# Designing a minibinder against 3-hydroxyacyl-[acyl-carrier-protein] dehydratase

The target was 3-hydroxyacyl-[acyl-carrier-protein] dehydratase from Desulfoluna.

Target sequence: MTATLSGVFCFDGADPLYEGHFPGNPVVPGSLVVEAFYKRLQEAGHAPIEAKNFRFRSFVPPGSYPYTVRCENGRAACRLFHGETPAVTGEMVLP

Starting binder: GLELRVVREPNYIEIVFDGKVVFRMDLSEDGYYISIRLPLEGRDLEEVLQAARRELDEFAAFRRQ

The predicted pose of the binder on its target:
Amino acid sequence: MTATLSGVFCFDGADPLYEGHFPGNPVVPGSLVVEAFYKRLQEAGHAPIEAKNFRFRSFVPPGSYPYTVRCENGRAACRLFHGETPAVTGEMVLP
Amino acid sequence: GLELRVVREPNYIEIVFDGKVVFRMDLSEDGYYISIRLPLEGRDLEEVLQAARRELDEFAAFRRQ
Repeated sequence: MTATLSGVFCFDGADPLYEGHFPGNPVVPGSLVVEAFYKRLQEAGHAPIEAKNFRFRSFVPPGSYPYTVRCENGRAACRLFHGETPAVTGEMVLP
Repeated sequence: GLELRVVREPNYIEIVFDGKVVFRMDLSEDGYYISIRLPLEGRDLEEVLQAARRELDEFAAFRRQ
């Protein structure tokens, strides 16, 4: 059966990590976005073993972004939205 | 240990931990792609992020200028 998760990820611009990434131009590292999806799937009871082909169409500044995760057949299709189209898409492999 | 491999022509970066590729980033015309082997221990993931941070930014900026 297909399961869909949704919500909002918040990347707090006050996080000290942005002092060095980058002064005057904070950008969420792509791996931090992958980590957010990883943790969300753990909260849902999954143990992902691989993050595959996470595509970043643009830089993601700190802020709040709606997301979806569609879980089906041992795979989790991840999408992060910035406006009308996904800014980030990717897939988690579930055991 | 942790090793950083950067290939700027063609455009990809790999991070190797204990002889295994744990992170790969490829540049393309329509964005960049990241793949990561999981699970990484929390410390290992942060070490990978710190090691690649500047190179990831150069890769993303290189796509456009």

All structures and binding effects described here were computed, and none was measured.

## Step 1: S35N and A60G

Binder Ser35, on the fourth strand, hydrogen-bonded to the backbone of target Asn53, while the helix residue Ala60 touched target Phe59. Together, S35N and A60G were predicted to boost binding, and this variant became the parent, the design carrying subsequent mutations. Asn35 kept the hydrogen bond and Gly60 lost its contact, so the interface offered no clear explanation.

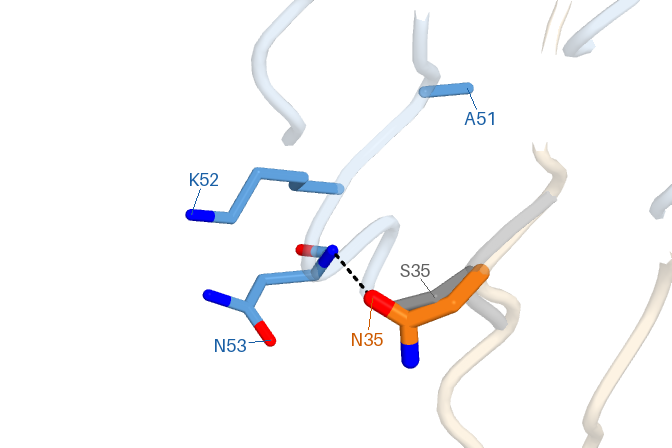
S35N near target Ala51, Lys52 and Asn53, with the old side chain gray, the new one orange and target residues blue. Each close-up shows one of several predicted models, with close polar atoms joined by dashes; the text follows the consensus of the predictions, so the two can differ.

## Step 2: P39D and D57A

The parent's loop residue Pro39 rested against target Ile49, and its helix residue Asp57 against target His21. The pair was predicted to be beneficial and was kept. Asp39 added a backbone hydrogen bond to Ile49, while Ala57 only grazed His21. Unlike proline, aspartate has a backbone NH, which may have extended the strand pairing.

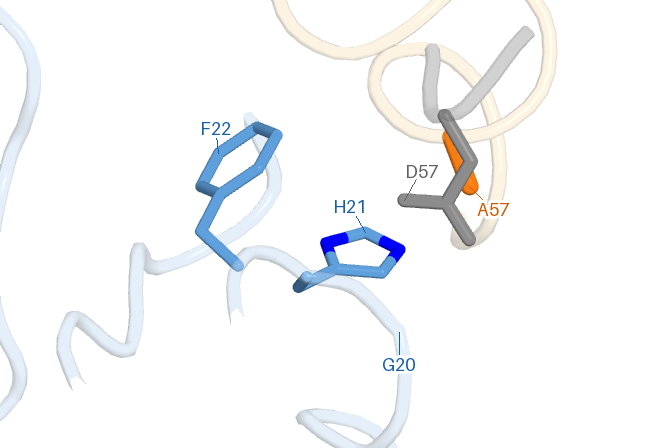
D57A beside target Gly20, His21 and Phe22.

## Step 3: I34R and E55D

Binder Ile34 lay against target Gly30 and Phe56 and paired with the target's backbone at Asn53 and Phe54. Glu55, on the binder's helix, had no lasting contact. These mutations were predicted to be severely deleterious and were dropped. No reliable pose emerged, perhaps because arginine brought a charge into a nonpolar site.

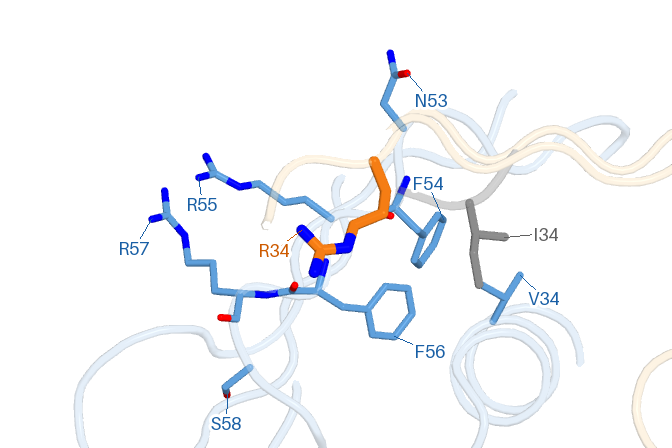
I34R laid onto the parent's pose, near target Val34 and the stretch from Asn53 to Ser58.

## Step 4: R64F

Near the end of the binder's helix, Arg64 brushed target Phe22. R64F was predicted to be neutral, leaving the parent unchanged. The new ring met target Phe59, apparently too small a gain to matter.

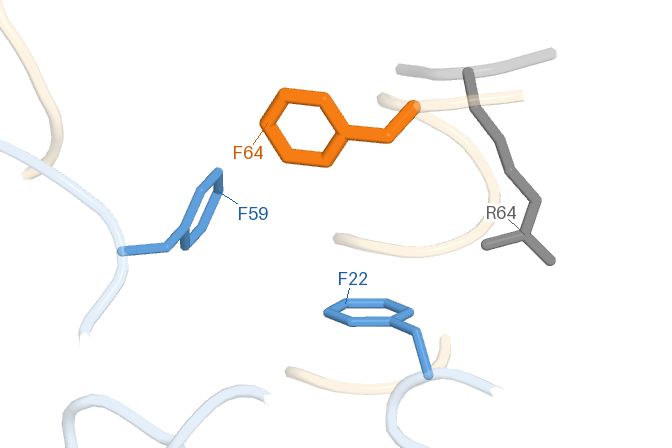
R64F with target Phe22 and Phe59.

## Step 5: Y32R and L49S

The binder's strand residue Tyr32 nestled against target Gly30, Phe56 and Phe59, and its helix residue Leu49 touched target Glu35. The variant was a poorer predicted binder and was discarded. The pose shifted, Arg32 retained only the backbone bond to Phe56, and Ser49 hydrogen-bonded to Glu35. Losing the aromatic packing was a plausible cause, although neither mutation was tested alone.

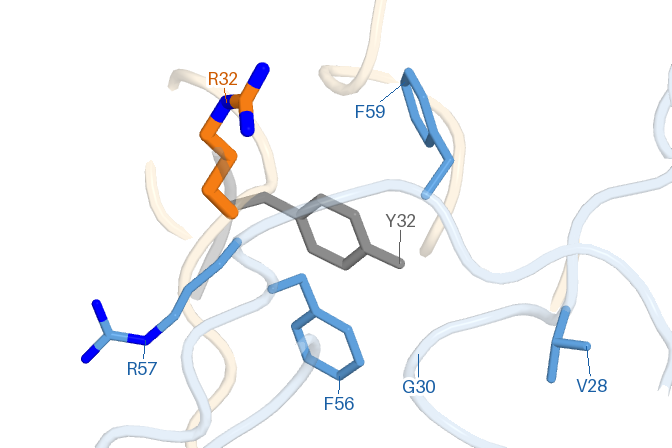
Y32R among target Val28, Gly30, Phe56, Arg57 and Phe59.

## Step 6: E41R and A61S

Binder Glu41 sat in a loop without a persistent target contact, and helix residue Ala61 touched target Phe22. The combination was predicted to be helpful and was carried forward. Arg41 stayed free and Ser61 scarcely reached Phe22, though binder Leu56 now met target Ser31. These contacts did little to explain the gain.

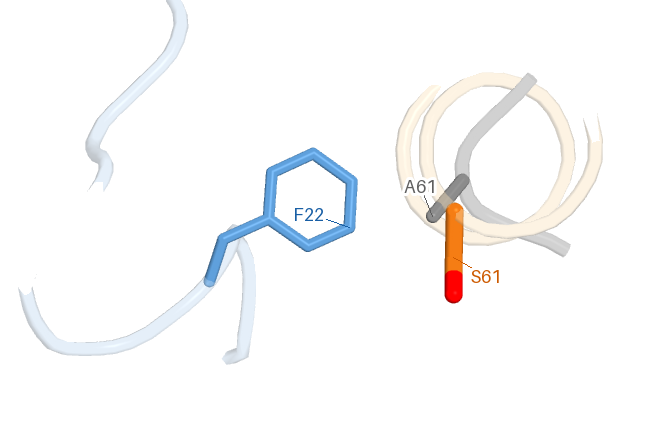
A61S next to target Phe22.

## Step 7: L56F

Leu56, on the binder's helix, contacted target Pro29, Gly30 and Ser31. L56F was predicted to boost binding and entered the parent. The ring settled among target His21, Phe22, Val27, Val28, Pro29 and Phe59. A broad aromatic side chain probably filled this largely nonpolar pocket, formed by loops, better than leucine had.

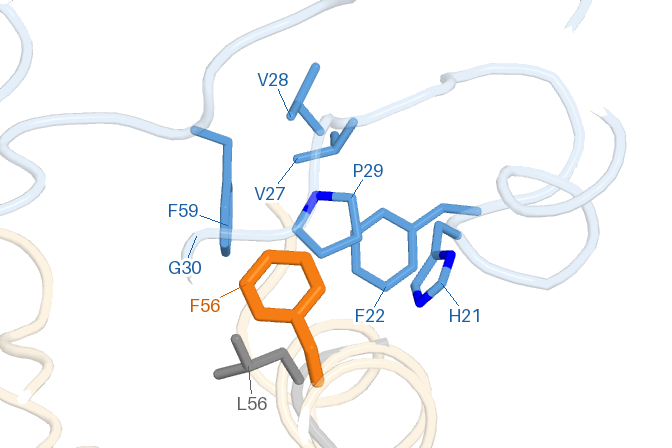
L56F among target His21, Phe22, Val27 to Gly30, and Phe59.

## Step 8: G60F

One helical turn along, binder Gly60 made only glancing contact with target Phe22. G60F gave a better predicted binder and was retained. Phe60 leaned on target Phe59, likely burying more nonpolar surface, and replacing glycine may also have steadied the helix.

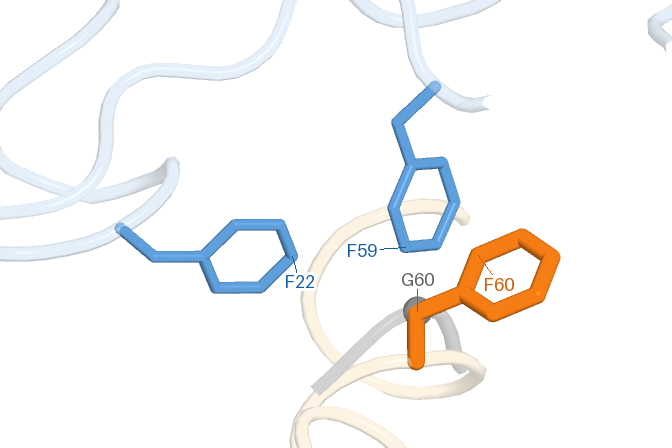
G60F near target Phe22 and Phe59.

## Step 9: D39W and L45M

Binder Asp39 touched target Ile49 and bonded to its backbone, while helix residue Leu45 rested on target Tyr38. The pair was predicted to diminish binding and was rejected. Trp39 lost the hydrogen bond and hardly met Ile49, and Met45 left Tyr38. Either loss could have loosened this end of the interface.

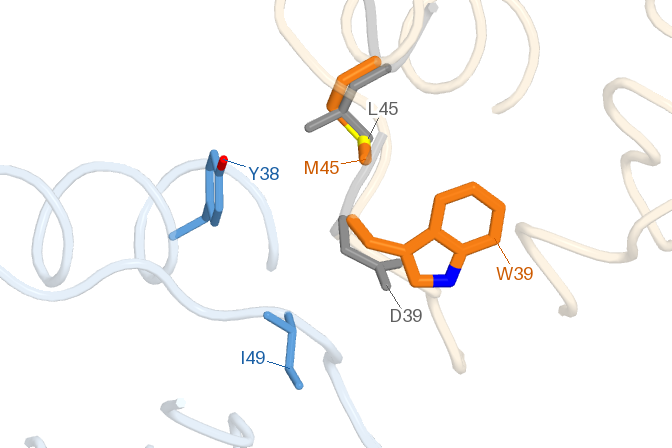
D39W and L45M with target Tyr38 and Ile49.

## Step 10: Y32G and R64S

Besides its packing and strand pairing, binder Tyr32 now hydrogen-bonded to the backbone of target Gly30. Binder Arg64 skimmed target Phe22 and Asn25. The mutations were predicted to be very harmful, so the parent stood. Gly32 only brushed target Phe56 and Arg57, Ser64 lost contact, and the strand slid until binder Ile34 paired with Phe56. This suggested that the tyrosine had helped hold the strand in register.

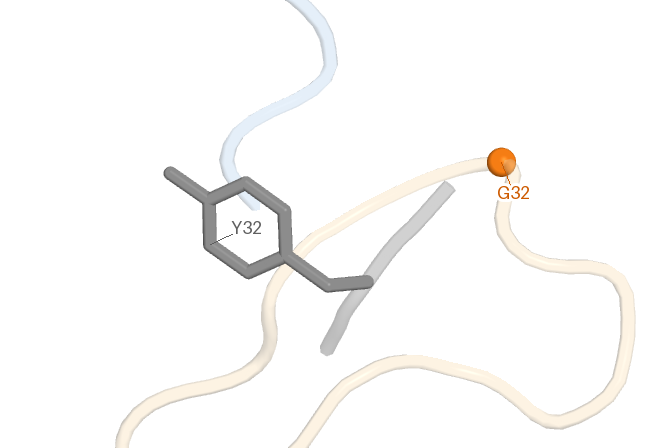
Y32G, with the old binder laid onto the new pose and no target residue close enough to draw.

## Step 11: I34M, I36F, L38Q and R53F

Binder Ile34 touched target Gly30 and Phe56, and Ile36 touched target Val34. Binder Leu38 lay among target Tyr38, Pro48 to Ala51, and Met92. From the binder's helix, Arg53 contacted target His21 and Pro29 and formed a salt bridge with Glu35. The set was predicted to diminish binding sharply and was abandoned. No dependable pose remained. Crowding by Phe36 or a polar Gln38 in a greasy site might have contributed, but no mutation could be singled out.

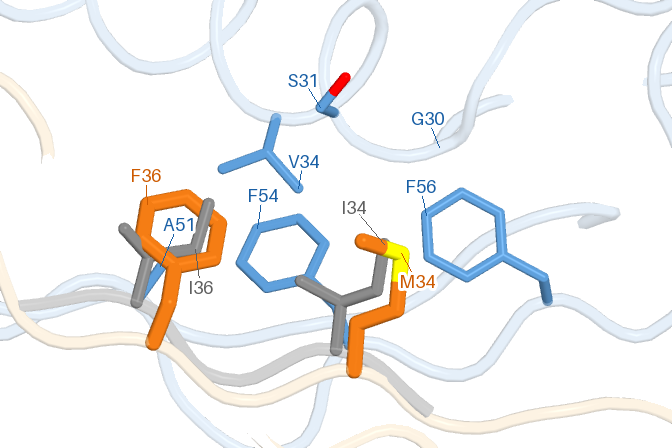
I34M and I36F near target Gly30, Ser31, Val34, Ala51, Phe54 and Phe56.

## Step 12: Y32Q and I36V

Binder Tyr32 was wedged against target Gly30, Phe56 and Phe59, while Ile36 touched target Val34 and paired with Ala51. This variant was a far poorer predicted binder and was set aside. Gln32 made only faint contacts, and the strand slipped so that Val36 paired with target Phe54. Every replacement of Tyr32 had come with a shifted pose, which implicated it, though never in isolation.

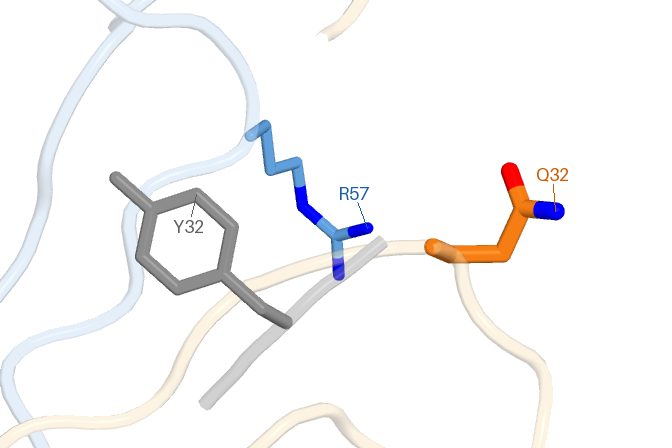
Y32Q beside target Arg57, with the old binder laid onto the new pose.

## Step 13: I36L

Binder Ile36, in contact with target Val34 and Ala51, was now changed alone. I36L was predicted to be harmless but no improvement, and the parent stayed. Leu36 gave up Val34 but kept the backbone bond to Ala51, so a similarly sized aliphatic residue seemed sufficient.

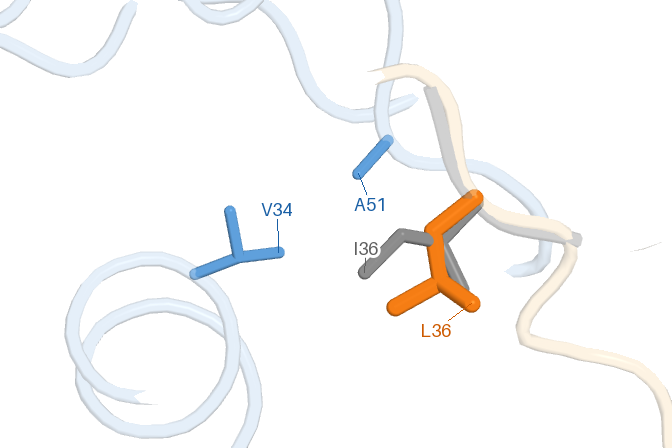
I36L with target Val34 and Ala51.

## Step 14: L49F and A57Q

On the binder's helix, Leu49 touched target Glu35 and Ala57 touched target His21. Predicted to be neutral, the pair was not adopted. Phe49 still met Glu35, and Gln57 added a hydrogen bond to the backbone of target Gly20. That bond may merely have replaced one to water.

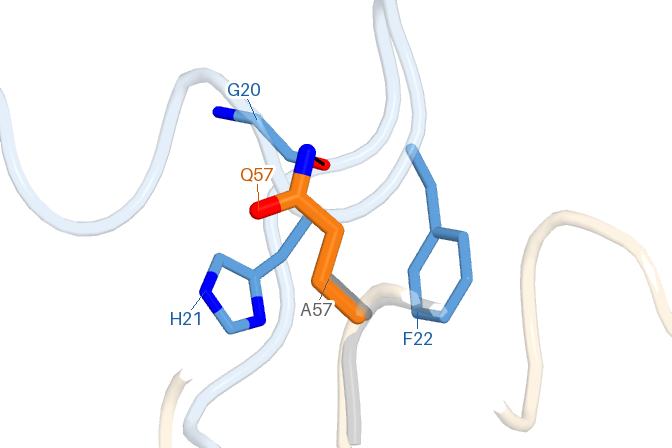
A57Q alongside target Gly20, His21 and Phe22.

## Step 15: E46D and R53H

The binder's helix residue Glu46 had no regular target partner, whereas Arg53 engaged target His21, Pro29 and Glu35. These mutations were predicted to leave binding about the same and were not kept. Asp46 remained free. His53 lay against target Leu17, Ser31 and Leu32 and hydrogen-bonded to His21, Ser31 and Glu35, possibly compensating for the lost salt bridge.

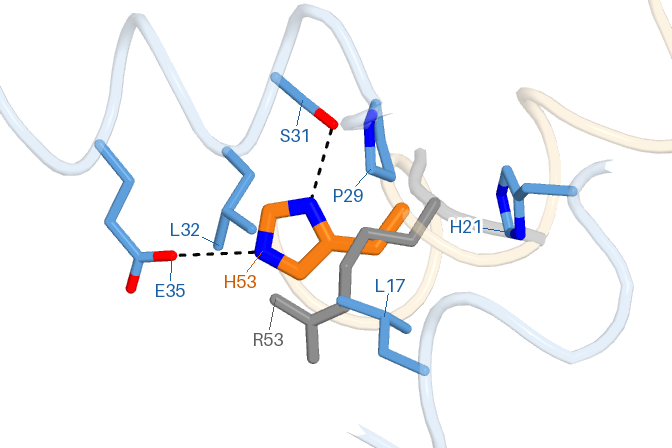
R53H amid target Leu17, His21, Pro29, Ser31, Leu32 and Glu35.

## Step 16: E9R, L27R, I36L and R64F

Binder Glu9 and Leu27, on the first and third strands, made no sustained target contact. Binder Ile36 touched target Val34, and Arg64 grazed target Phe22 and Asn25. The combination was predicted to be beneficial and became the parent. Neither new arginine engaged the target, Leu36 kept its backbone pairing, and Phe64 reached target Phe22, Val27 and Phe59. Binder Arg53 lost its salt bridge but met target Leu32. Phe64 had been neutral before the binder acquired Phe56 and Phe60, so these rings may have supported it, but its contribution here was not isolated.

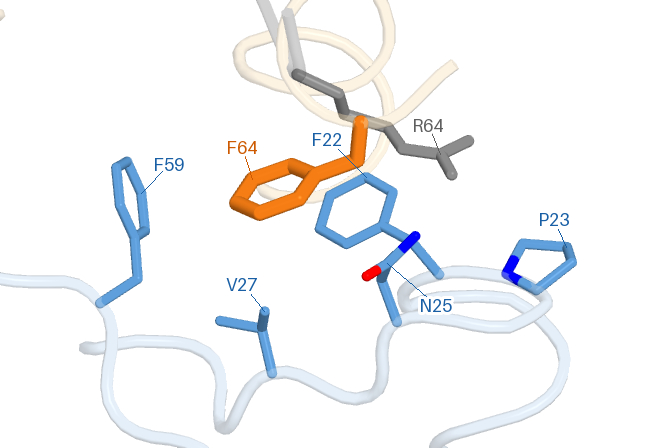
R64F near target Phe22, Pro23, Asn25, Val27 and Phe59.

## What this target wants

The design from step 16 was the best overall, a far better predicted binder than the start, with a confidently modelled interface.

Final binder: GLELRVVRRPNYIEIVFDGKVVFRMDRSEDGYYINLRLDLRGRDLEEVLQAARREFAEFFSFRFQ

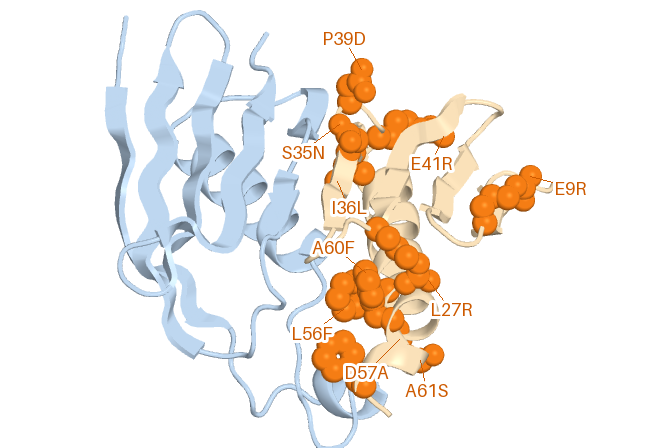
The final complex, with the target pale blue, the binder pale orange and side chains that differ from the start as orange spheres.

The predictions favored a binder strand and loop, positions 32 to 39, paired with the target's backbone from Ile49 to Phe56. The preferred side chains were tyrosine at 32, isoleucine at 34, isoleucine or leucine at 36, and leucine at 38. Aspartate at 39 preserved the pairing at the far end, near where binder Leu45 met target Tyr38.

On the binder's helix, the clearest evidence supported phenylalanine at 56 and 60, facing the target's nonpolar patch around Phe22, Val27 and Phe59. Another at 64 fitted once those were present. Position 53 accepted arginine or histidine near target Glu35, and extra polar contacts from the helix brought no evident benefit.

The predictions argued against replacing Tyr32, placing charged or polar side chains at 34 or 38, and disturbing the contacts of 39 and 45, although each warning rested on mutations made in combination.